The target is tRNA (adenine(22)-N(1))-methyltransferase from Eubacteriales.

Target sequence: MGLELKGRLKLISDKVPQCGTVADIGTDHAYIPVYLVQQERCRRAVASDVRPGPVRVADRNISKYRLSHRIETRLGSGLETLEESEADAIIIAGMGGTLLAGLLEAGAEKIGGRAVLVLQPMNDLDIVRKWLYDHKFDIYDEELAAEGNKIYCVMAAGYTGQNKNYEDFQLHVGECLIKKRDPLLVPYCEMKIRQLERVLAQLARMEDNERLRDFHERLKGEYTRLVGLLKP

Starting minibinder sequence: MKEMLKMAKKAKTKEEFEFAIKYLAQKIGFNQYDIEQIEKEIKEKKKDPGSKKEIKELEKEKKQLKEEVKFYKELLSQLMKEYKRRFG

Structure prediction before any mutation:
Amino acid sequence: MGLELKGRLKLISDKVPQCGTVADIGTDHAYIPVYLVQQERCRRAVASDVRPGPVRVADRNISKYRLSHRIETRLGSGLETLEESEADAIIIAGMGGTLLAGLLEAGAEKIGGRAVLVLQPMNDLDIVRKWLYDHKFDIYDEELAAEGNKIYCVMAAGYTGQNKNYEDFQLHVGECLIKKRDPLLVPYCEMKIRQLERVLAQLARMEDNERLRDFHERLKGEYTRLVGLLKP
Amino acid sequence: MKEMLKMAKKAKTKEEFEFAIKYLAQKIGFNQYDIEQIEKEIKEKKKDPGSKKEIKELEKEKKQLKEEVKFYKELLSQLMKEYKRRFG
Repeated sequence: MGLELKGRLKLISDKVPQCGTVADIGTDHAYIPVYLVQQERCRRAVASDVRPGPVRVADRNISKYRLSHRIETRLGSGLETLEESEADAIIIAGMGGTLLAGLLEAGAEKIGGRAVLVLQPMNDLDIVRKWLYDHKFDIYDEELAAEGNKIYCVMAAGYTGQNKNYEDFQLHVGECLIKKRDPLLVPYCEMKIRQLERVLAQLARMEDNERLRDFHERLKGEYTRLVGLLKP
Repeated sequence: MKEMLKMAKKAKTKEEFEFAIKYLAQKIGFNQYDIEQIEKEIKEKKKDPGSKKEIKELEKEKKQLKEEVKFYKELLSQLMKEYKRRFG
């Protein structure tokens, strides 16, 4: 019986291209690797986590689906578990964006020039986009997804060999989301506007921060303008 | 919290201080928004007697976010004072 994926995990898996080897960093029960191998979307997969418990859970799940000959587990931090250019697609999902960018930075040498990054940061999306653009990657697809009252983003990025030029606002809202008019983009922007209102309220109670207030007012204005362009 | 503390401790240049201060202010605002959404969700779930476990998990998350806000506010205050002292 084949594994089925729903919601966030399905969305992540959908961004993974047909390839030879997929690495699932910080794996969740090896669900995505199992699914991709069963669908013949990849020939091999690596599932890793820094913690032994998740690795043991992943091993049990892989064995349950009789895929131990195609899916290997590894214990280790981030991309340290990979050999240089070993993975054709690298999944890093379900962690904070600052941590995620740190894993990319620490293991940048492991990422092959043809590798696709499939990323789902839980927050700090601007830090992740900045890292990608400053390290010769571009984001070629993005999609928003809802889970309860939270909105998540899945990014697919590829190596271009050139740093990307960007305006600051492009770090906060991806070009892909705007071009495709993602159905959750307006709710996402409205959430960010409300968050920025609280940032501005905090700064209003402090002295000598005019530059910081101006920055956040301008950023809030960018979101507001975008919402105006997206609504009929 | 550990990544924000690490960044704050390493800040030396005007630009590094400004970056750390900016992100701390953002984290405070983001957490305050999340706390408000959790409070609304708890209020709704209290209408359903079967939600006791979910409410307990939401209260735990809210408490964690409040602790983070307190920590970030203290760190932000320290960085703002040091920034003013160094770069006026």

Nothing here has been measured: the structures and the effects on binding are all computed predictions.

The first trial changes the binder's E to D at position 18, Y to L at 23, G to A at 29 and K to R at 73. This variant should, by prediction, bind far less tightly than the starting design, which remains the reference, our best design so far. Originally, E18 forms a salt bridge with target R211 and Y23 rests on target I127. Shortening both could weaken those contacts, but the variant cannot be placed reliably on the target, so the cause stays open.

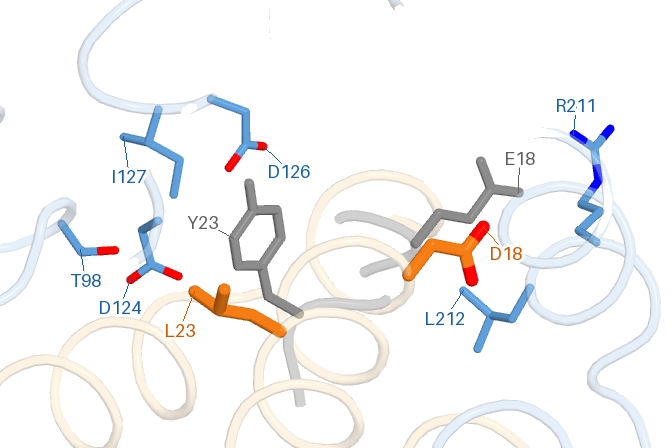
Y to L at 23 and E to D at 18 near target I127 and R211, with old side chains gray, new ones orange and target residues blue. Each close-up shows one of several predicted models, with close polar atoms joined by dashes; the description keeps to bonds found in a majority of the models.

If we introduce K to H at position 14, K to N at 22, Q to E at 32 and E to D at 61, we expect much looser binding. K22 lies across target L212, F215 and H216, whereas the shorter N22 reaches only H216. D61 loses the salt bridge to target K150. Either loss could matter, and a new hydrogen bond from H14 to target R211 apparently cannot compensate.

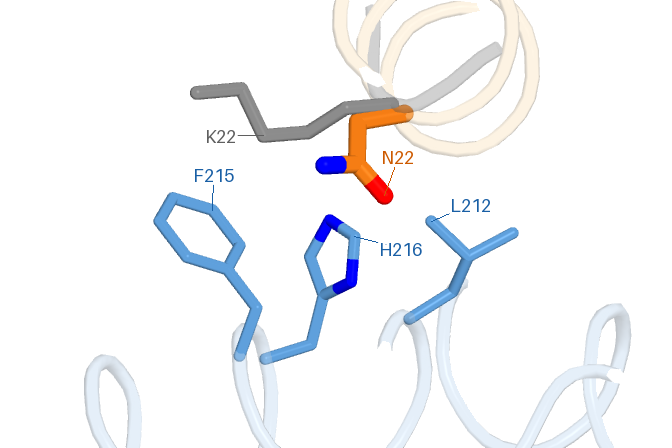
K to N at 22, beside target L212, F215 and H216.

The predicted outcome of K to E at position 27, G to Q at 29, F to R at 30 and E to I at 36 is a large loss of binding. No dependable pose emerges. In the reference, K27 pairs with target D124 and E36 with target R198, so reversing one charge and removing the other are plausible causes.

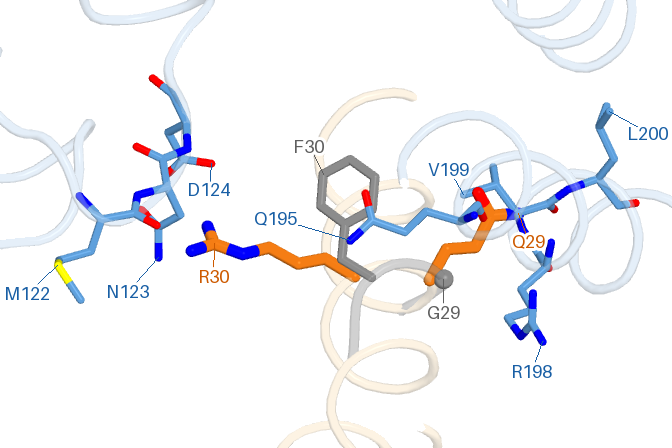
F to R at 30 and G to Q at 29, overlaid on the reference pose near target Q195, R198 and V199.

The variant with K to H at position 27 probably binds better, according to the prediction. The salt bridge to target D124 becomes a hydrogen bond, while I21 and Y33 lose their packing against target L212 and R198, respectively. The compact imidazole may suit this spot better than a flexible lysine, though the contacts alone do not explain the gain. This becomes the reference.

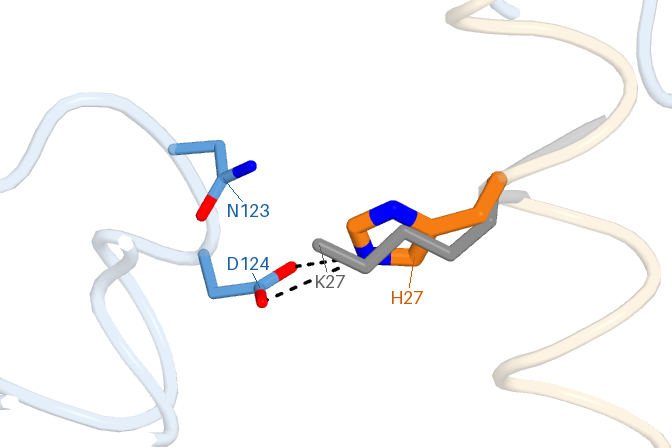
K to H at 27, beside target N123 and D124.

Changing E to N at position 36 and L to K at 76 should weaken computed binding greatly. The replacements remove the charge that pairs with target R198 and put a charge where leucine meets target M206. Both look unfavorable, but there is no trustworthy pose to check that against.

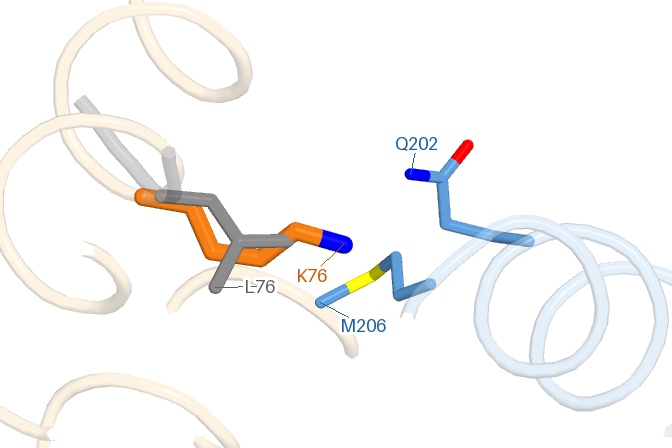
L to K at 76, overlaid on the reference pose near target Q202 and M206.

If we introduce K to I at position 22, Y to R at 23, A to W at 25 and I to H at 28, predicted binding holds steady. Y23 hydrogen-bonds to target T98 and D124; R23 instead forms salt bridges with target D124 and D126. W25 extends beyond target L203 to Q202 and M206, while the binder's L76 loses contact with that methionine. Gains and losses may cancel, and the reference stands.

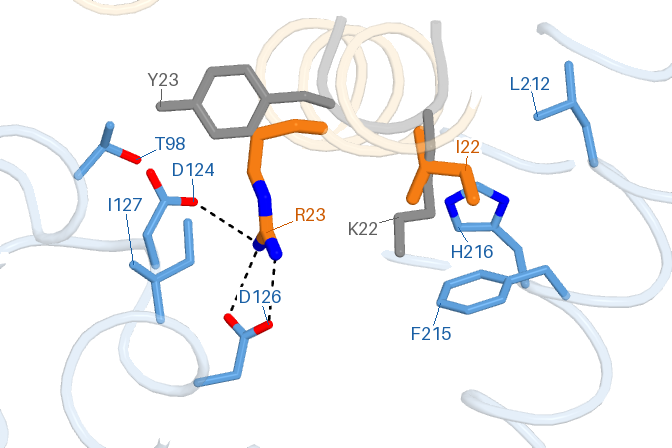
Y to R at 23 and K to I at 22, with target D124, D126, L212 and F215.

The computed outcome of M to K at position 80 is no real change in binding. Lysine still leans on target M206 and adds a hydrogen bond to the backbone of target E207, while K22 slips off target H216. Lysine's aliphatic stem seems an adequate substitute for methionine, but the replacement is not kept.

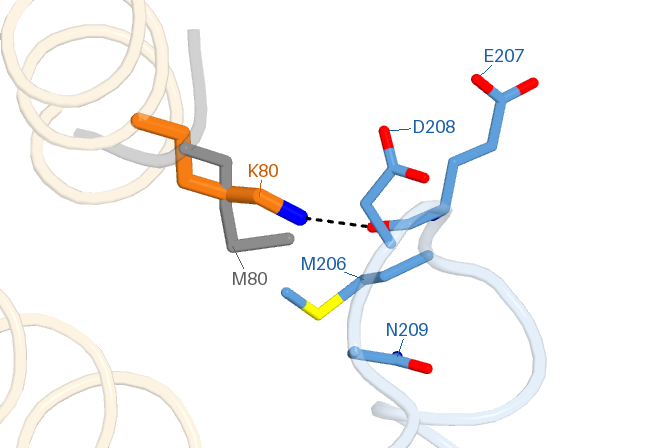
M to K at 80, beside target M206 and E207.

With H to Y at position 27, the design is predicted to bind far worse. Tyrosine loses the hydrogen bond to target D124 and finds no lasting contact, and Y23 loses its bond to target T98. I infer that histidine's size and hydrogen-bonding geometry matter more than its aromatic character.

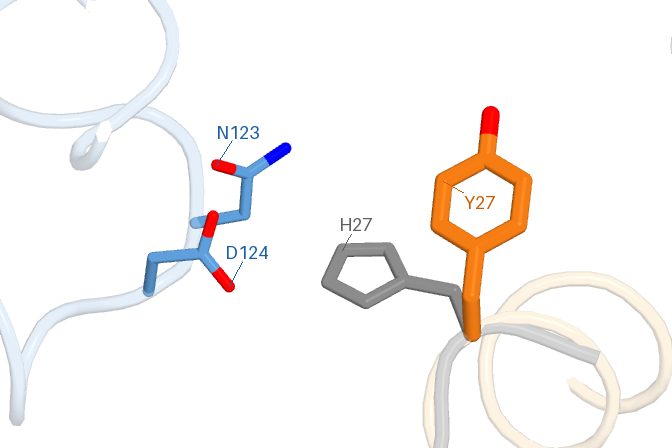
H to Y at 27, beside target N123 and D124.

A variant with E to D at position 18, H to N at 27, K to R at 73 and L to V at 76 is expected to bind less tightly. D18 retains the salt bridge to target R211, V76 still meets target M206, and R73 gains a hydrogen bond to target Q202 while staying near the like charge of target R205. N27, however, loses target D124, and Y23 comes off target I127, making that region the likelier cause.

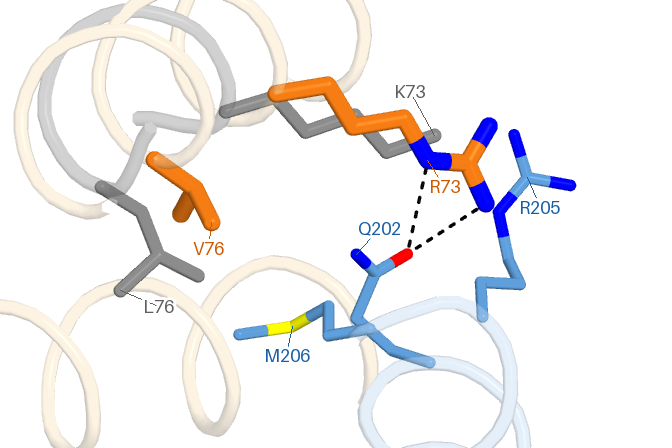
K to R at 73 and L to V at 76, with target Q202, R205 and M206.

If we introduce K to L at position 22 alone, we see looser modelled binding. Leucine touches target L212, F215 and H216 just as lysine does, so the contacts do not explain the loss. A largely hydrophobic patch does not necessarily reward a greasier side chain.

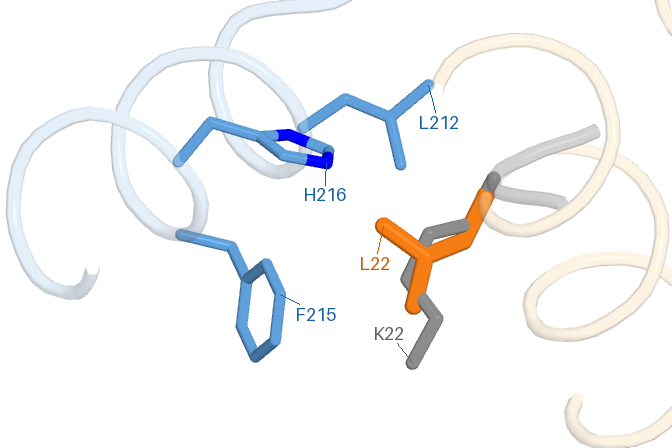
K to L at 22, against target L212, F215 and H216.

The outcome of H to K at position 27 and K to T at 73 is a predicted loss of binding. K27 restores the salt bridge to target D124, and T73, which only grazes target Q202, removes a positive charge near target R205. Both sound favorable electrostatically, yet the result agrees with the earlier preference for histidine at 27. Threonine's own effect cannot be separated.

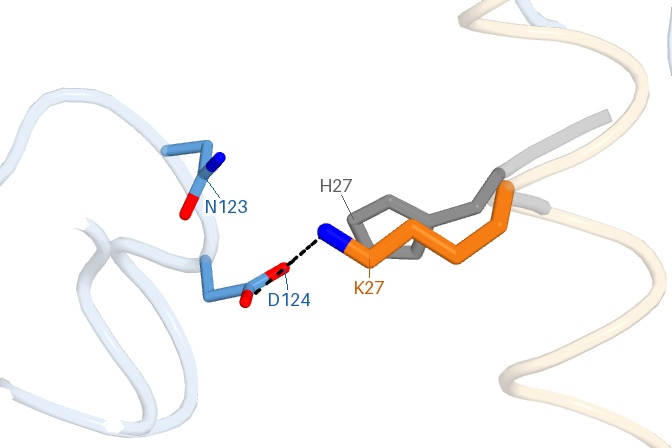
H to K at 27, beside target N123 and D124.

The variant with A to V at position 25 and F to E at 30 probably binds better, as modelled. Alanine touches only target L203, whereas valine also reaches V199 and M206, plausibly filling that hydrophobic surface more fully. E30 stays against target Q195 and gains a salt bridge to target K192, although it sits near the negative D124 of the target. The binder's Y23 also shifts its hydrogen bonding to target D126. Both replacements enter the reference, their contributions unresolved.

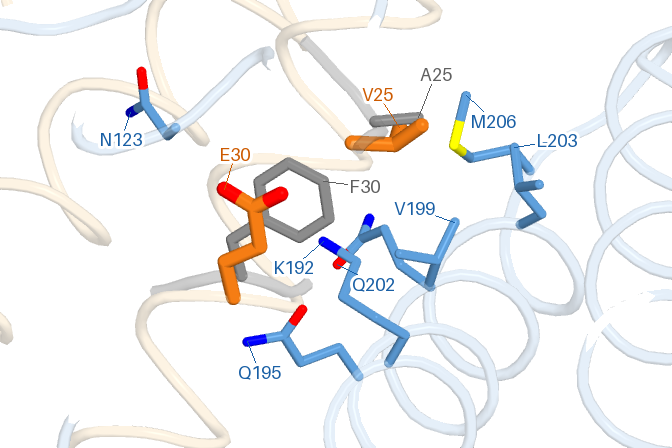
F to E at 30 and A to V at 25, with target K192, Q195, V199 and L203.

Changing I to M at position 21, Y to K at 23, L to I at 24 and E to F at 30 should tighten predicted binding. M21 settles on target L212, which isoleucine only brushes. K23 forms salt bridges with target D124 and D126 while retaining contact with I127, a sensible match for acids beside a hydrophobic residue. F30 gives up the bridge to target K192 but removes the like-charge pairing with target D124 and lies on target Q195 and V199. Position 24 makes no stable target contact either way. The whole set is carried forward as the reference.

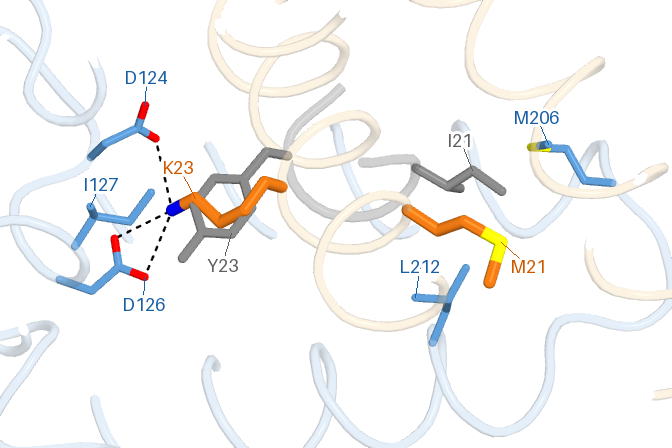
Y to K at 23 and I to M at 21, with target D124, D126, I127 and L212.

If we introduce K to I at position 22 and E to L at 36, we expect essentially unchanged binding. I22 covers the same target residues as lysine. L36 stays against target R198 without the salt bridge, and Q32 gains a hydrogen bond to target Q202. That bridge therefore seems dispensable in this setting. The reference is unchanged.

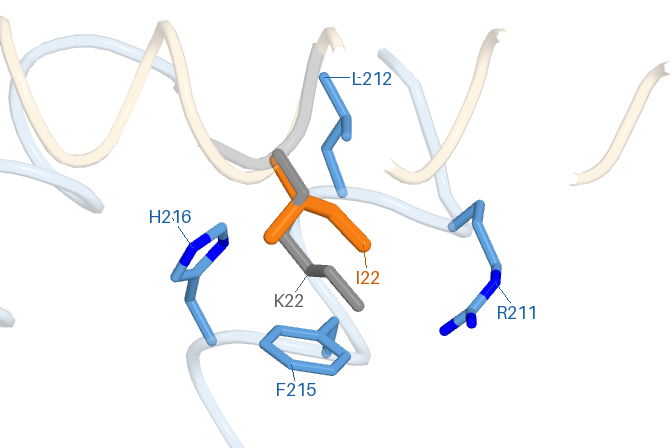
K to I at 22, beside target L212, F215 and H216.

The modelled outcome of E to M at position 18, M to Y at 21, K to D at 22 and F to H at 30 is weaker binding. M18 trades the salt bridge with target R211 for packing on L212, and H30 loses target V199. D22 leaves target F215 and hydrogen-bonds to target H216, while Q26 loses its own bond to that histidine. These losses seem to outweigh Y21's wider reach to target M206 and N209.

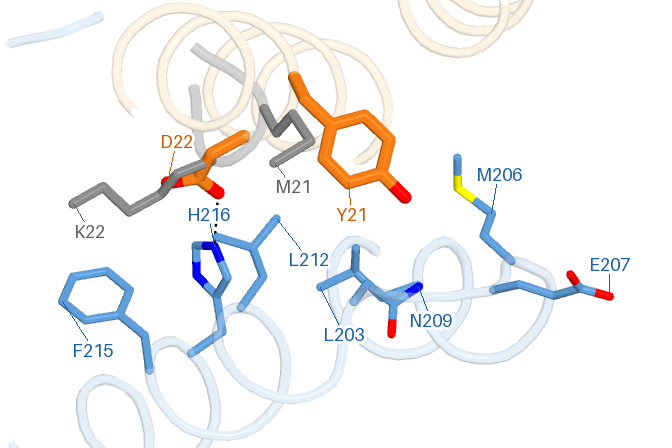
M to Y at 21 and K to D at 22, with target M206, N209, L212, F215 and H216.

The variant with G to Y at position 29 and F to Y at 30 probably binds worse, by prediction. Y29 lies against target R198, V199 and Q202, where glycine makes little contact, and Y30 adds target L196. However, V25 and I28 lose target Q202, and E36 no longer packs against target R198. The added bulk may prop neighboring residues away from the target helix.

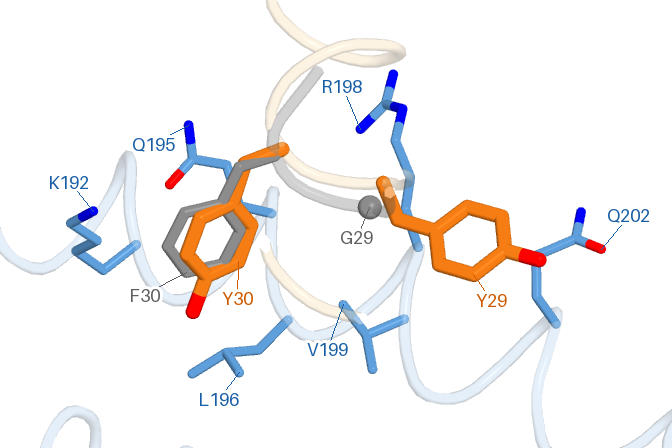
F to Y at 30 and G to Y at 29, with target L196, R198, V199 and Q202.

The best design overall comes from the thirteenth trial. It differs from the start by M21, K23, I24, V25 and H27, has a confidently modelled interface, and is predicted to bind far better.

Final sequence: MKEMLKMAKKAKTKEEFEFAMKKIVQHIGFNQYDIEQIEKEIKEKKKDPGSKKEIKELEKEKKQLKEEVKFYKELLSQLMKEYKRRFG

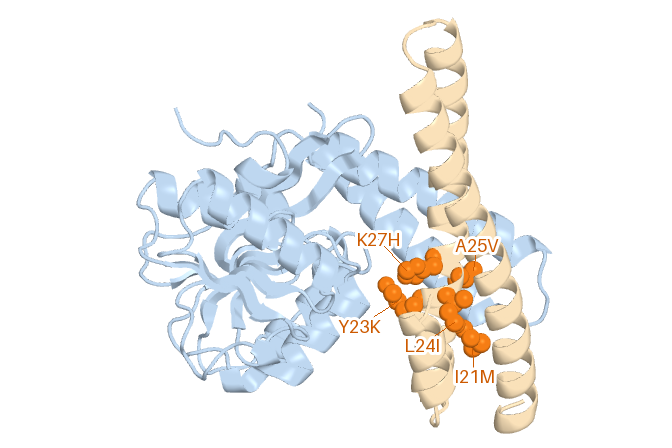
The final complex, with the target pale blue, the binder pale orange and side chains that differ from the start as orange spheres.

The predictions favor an interface carried mainly by the binder's second helix. Facing target D124, they prefer histidine at 27 to lysine or tyrosine, the best-isolated lesson here. A long cationic side chain at 23 complements target D124 and D126, while valine at 25, phenylalanine at 30 and methionine at 21 cover the hydrophobic surface around target V199, L203 and L212, though support for these comes only from combined replacements. Lysine is a sound choice at 22, where isoleucine is tolerated alongside other changes.

Around this core, the favored design keeps acids at 18, 36 and 61 opposite target R211, R198 and K150, a hydrogen-bonding glutamine at 26 by target H216, and aliphatic packing from 76 and 80 on target M206. The predictions argue against tyrosine at 27, leucine at 22 and paired tyrosines at 29 and 30, and, less specifically, against disturbing several charge pairs and packing contacts at once.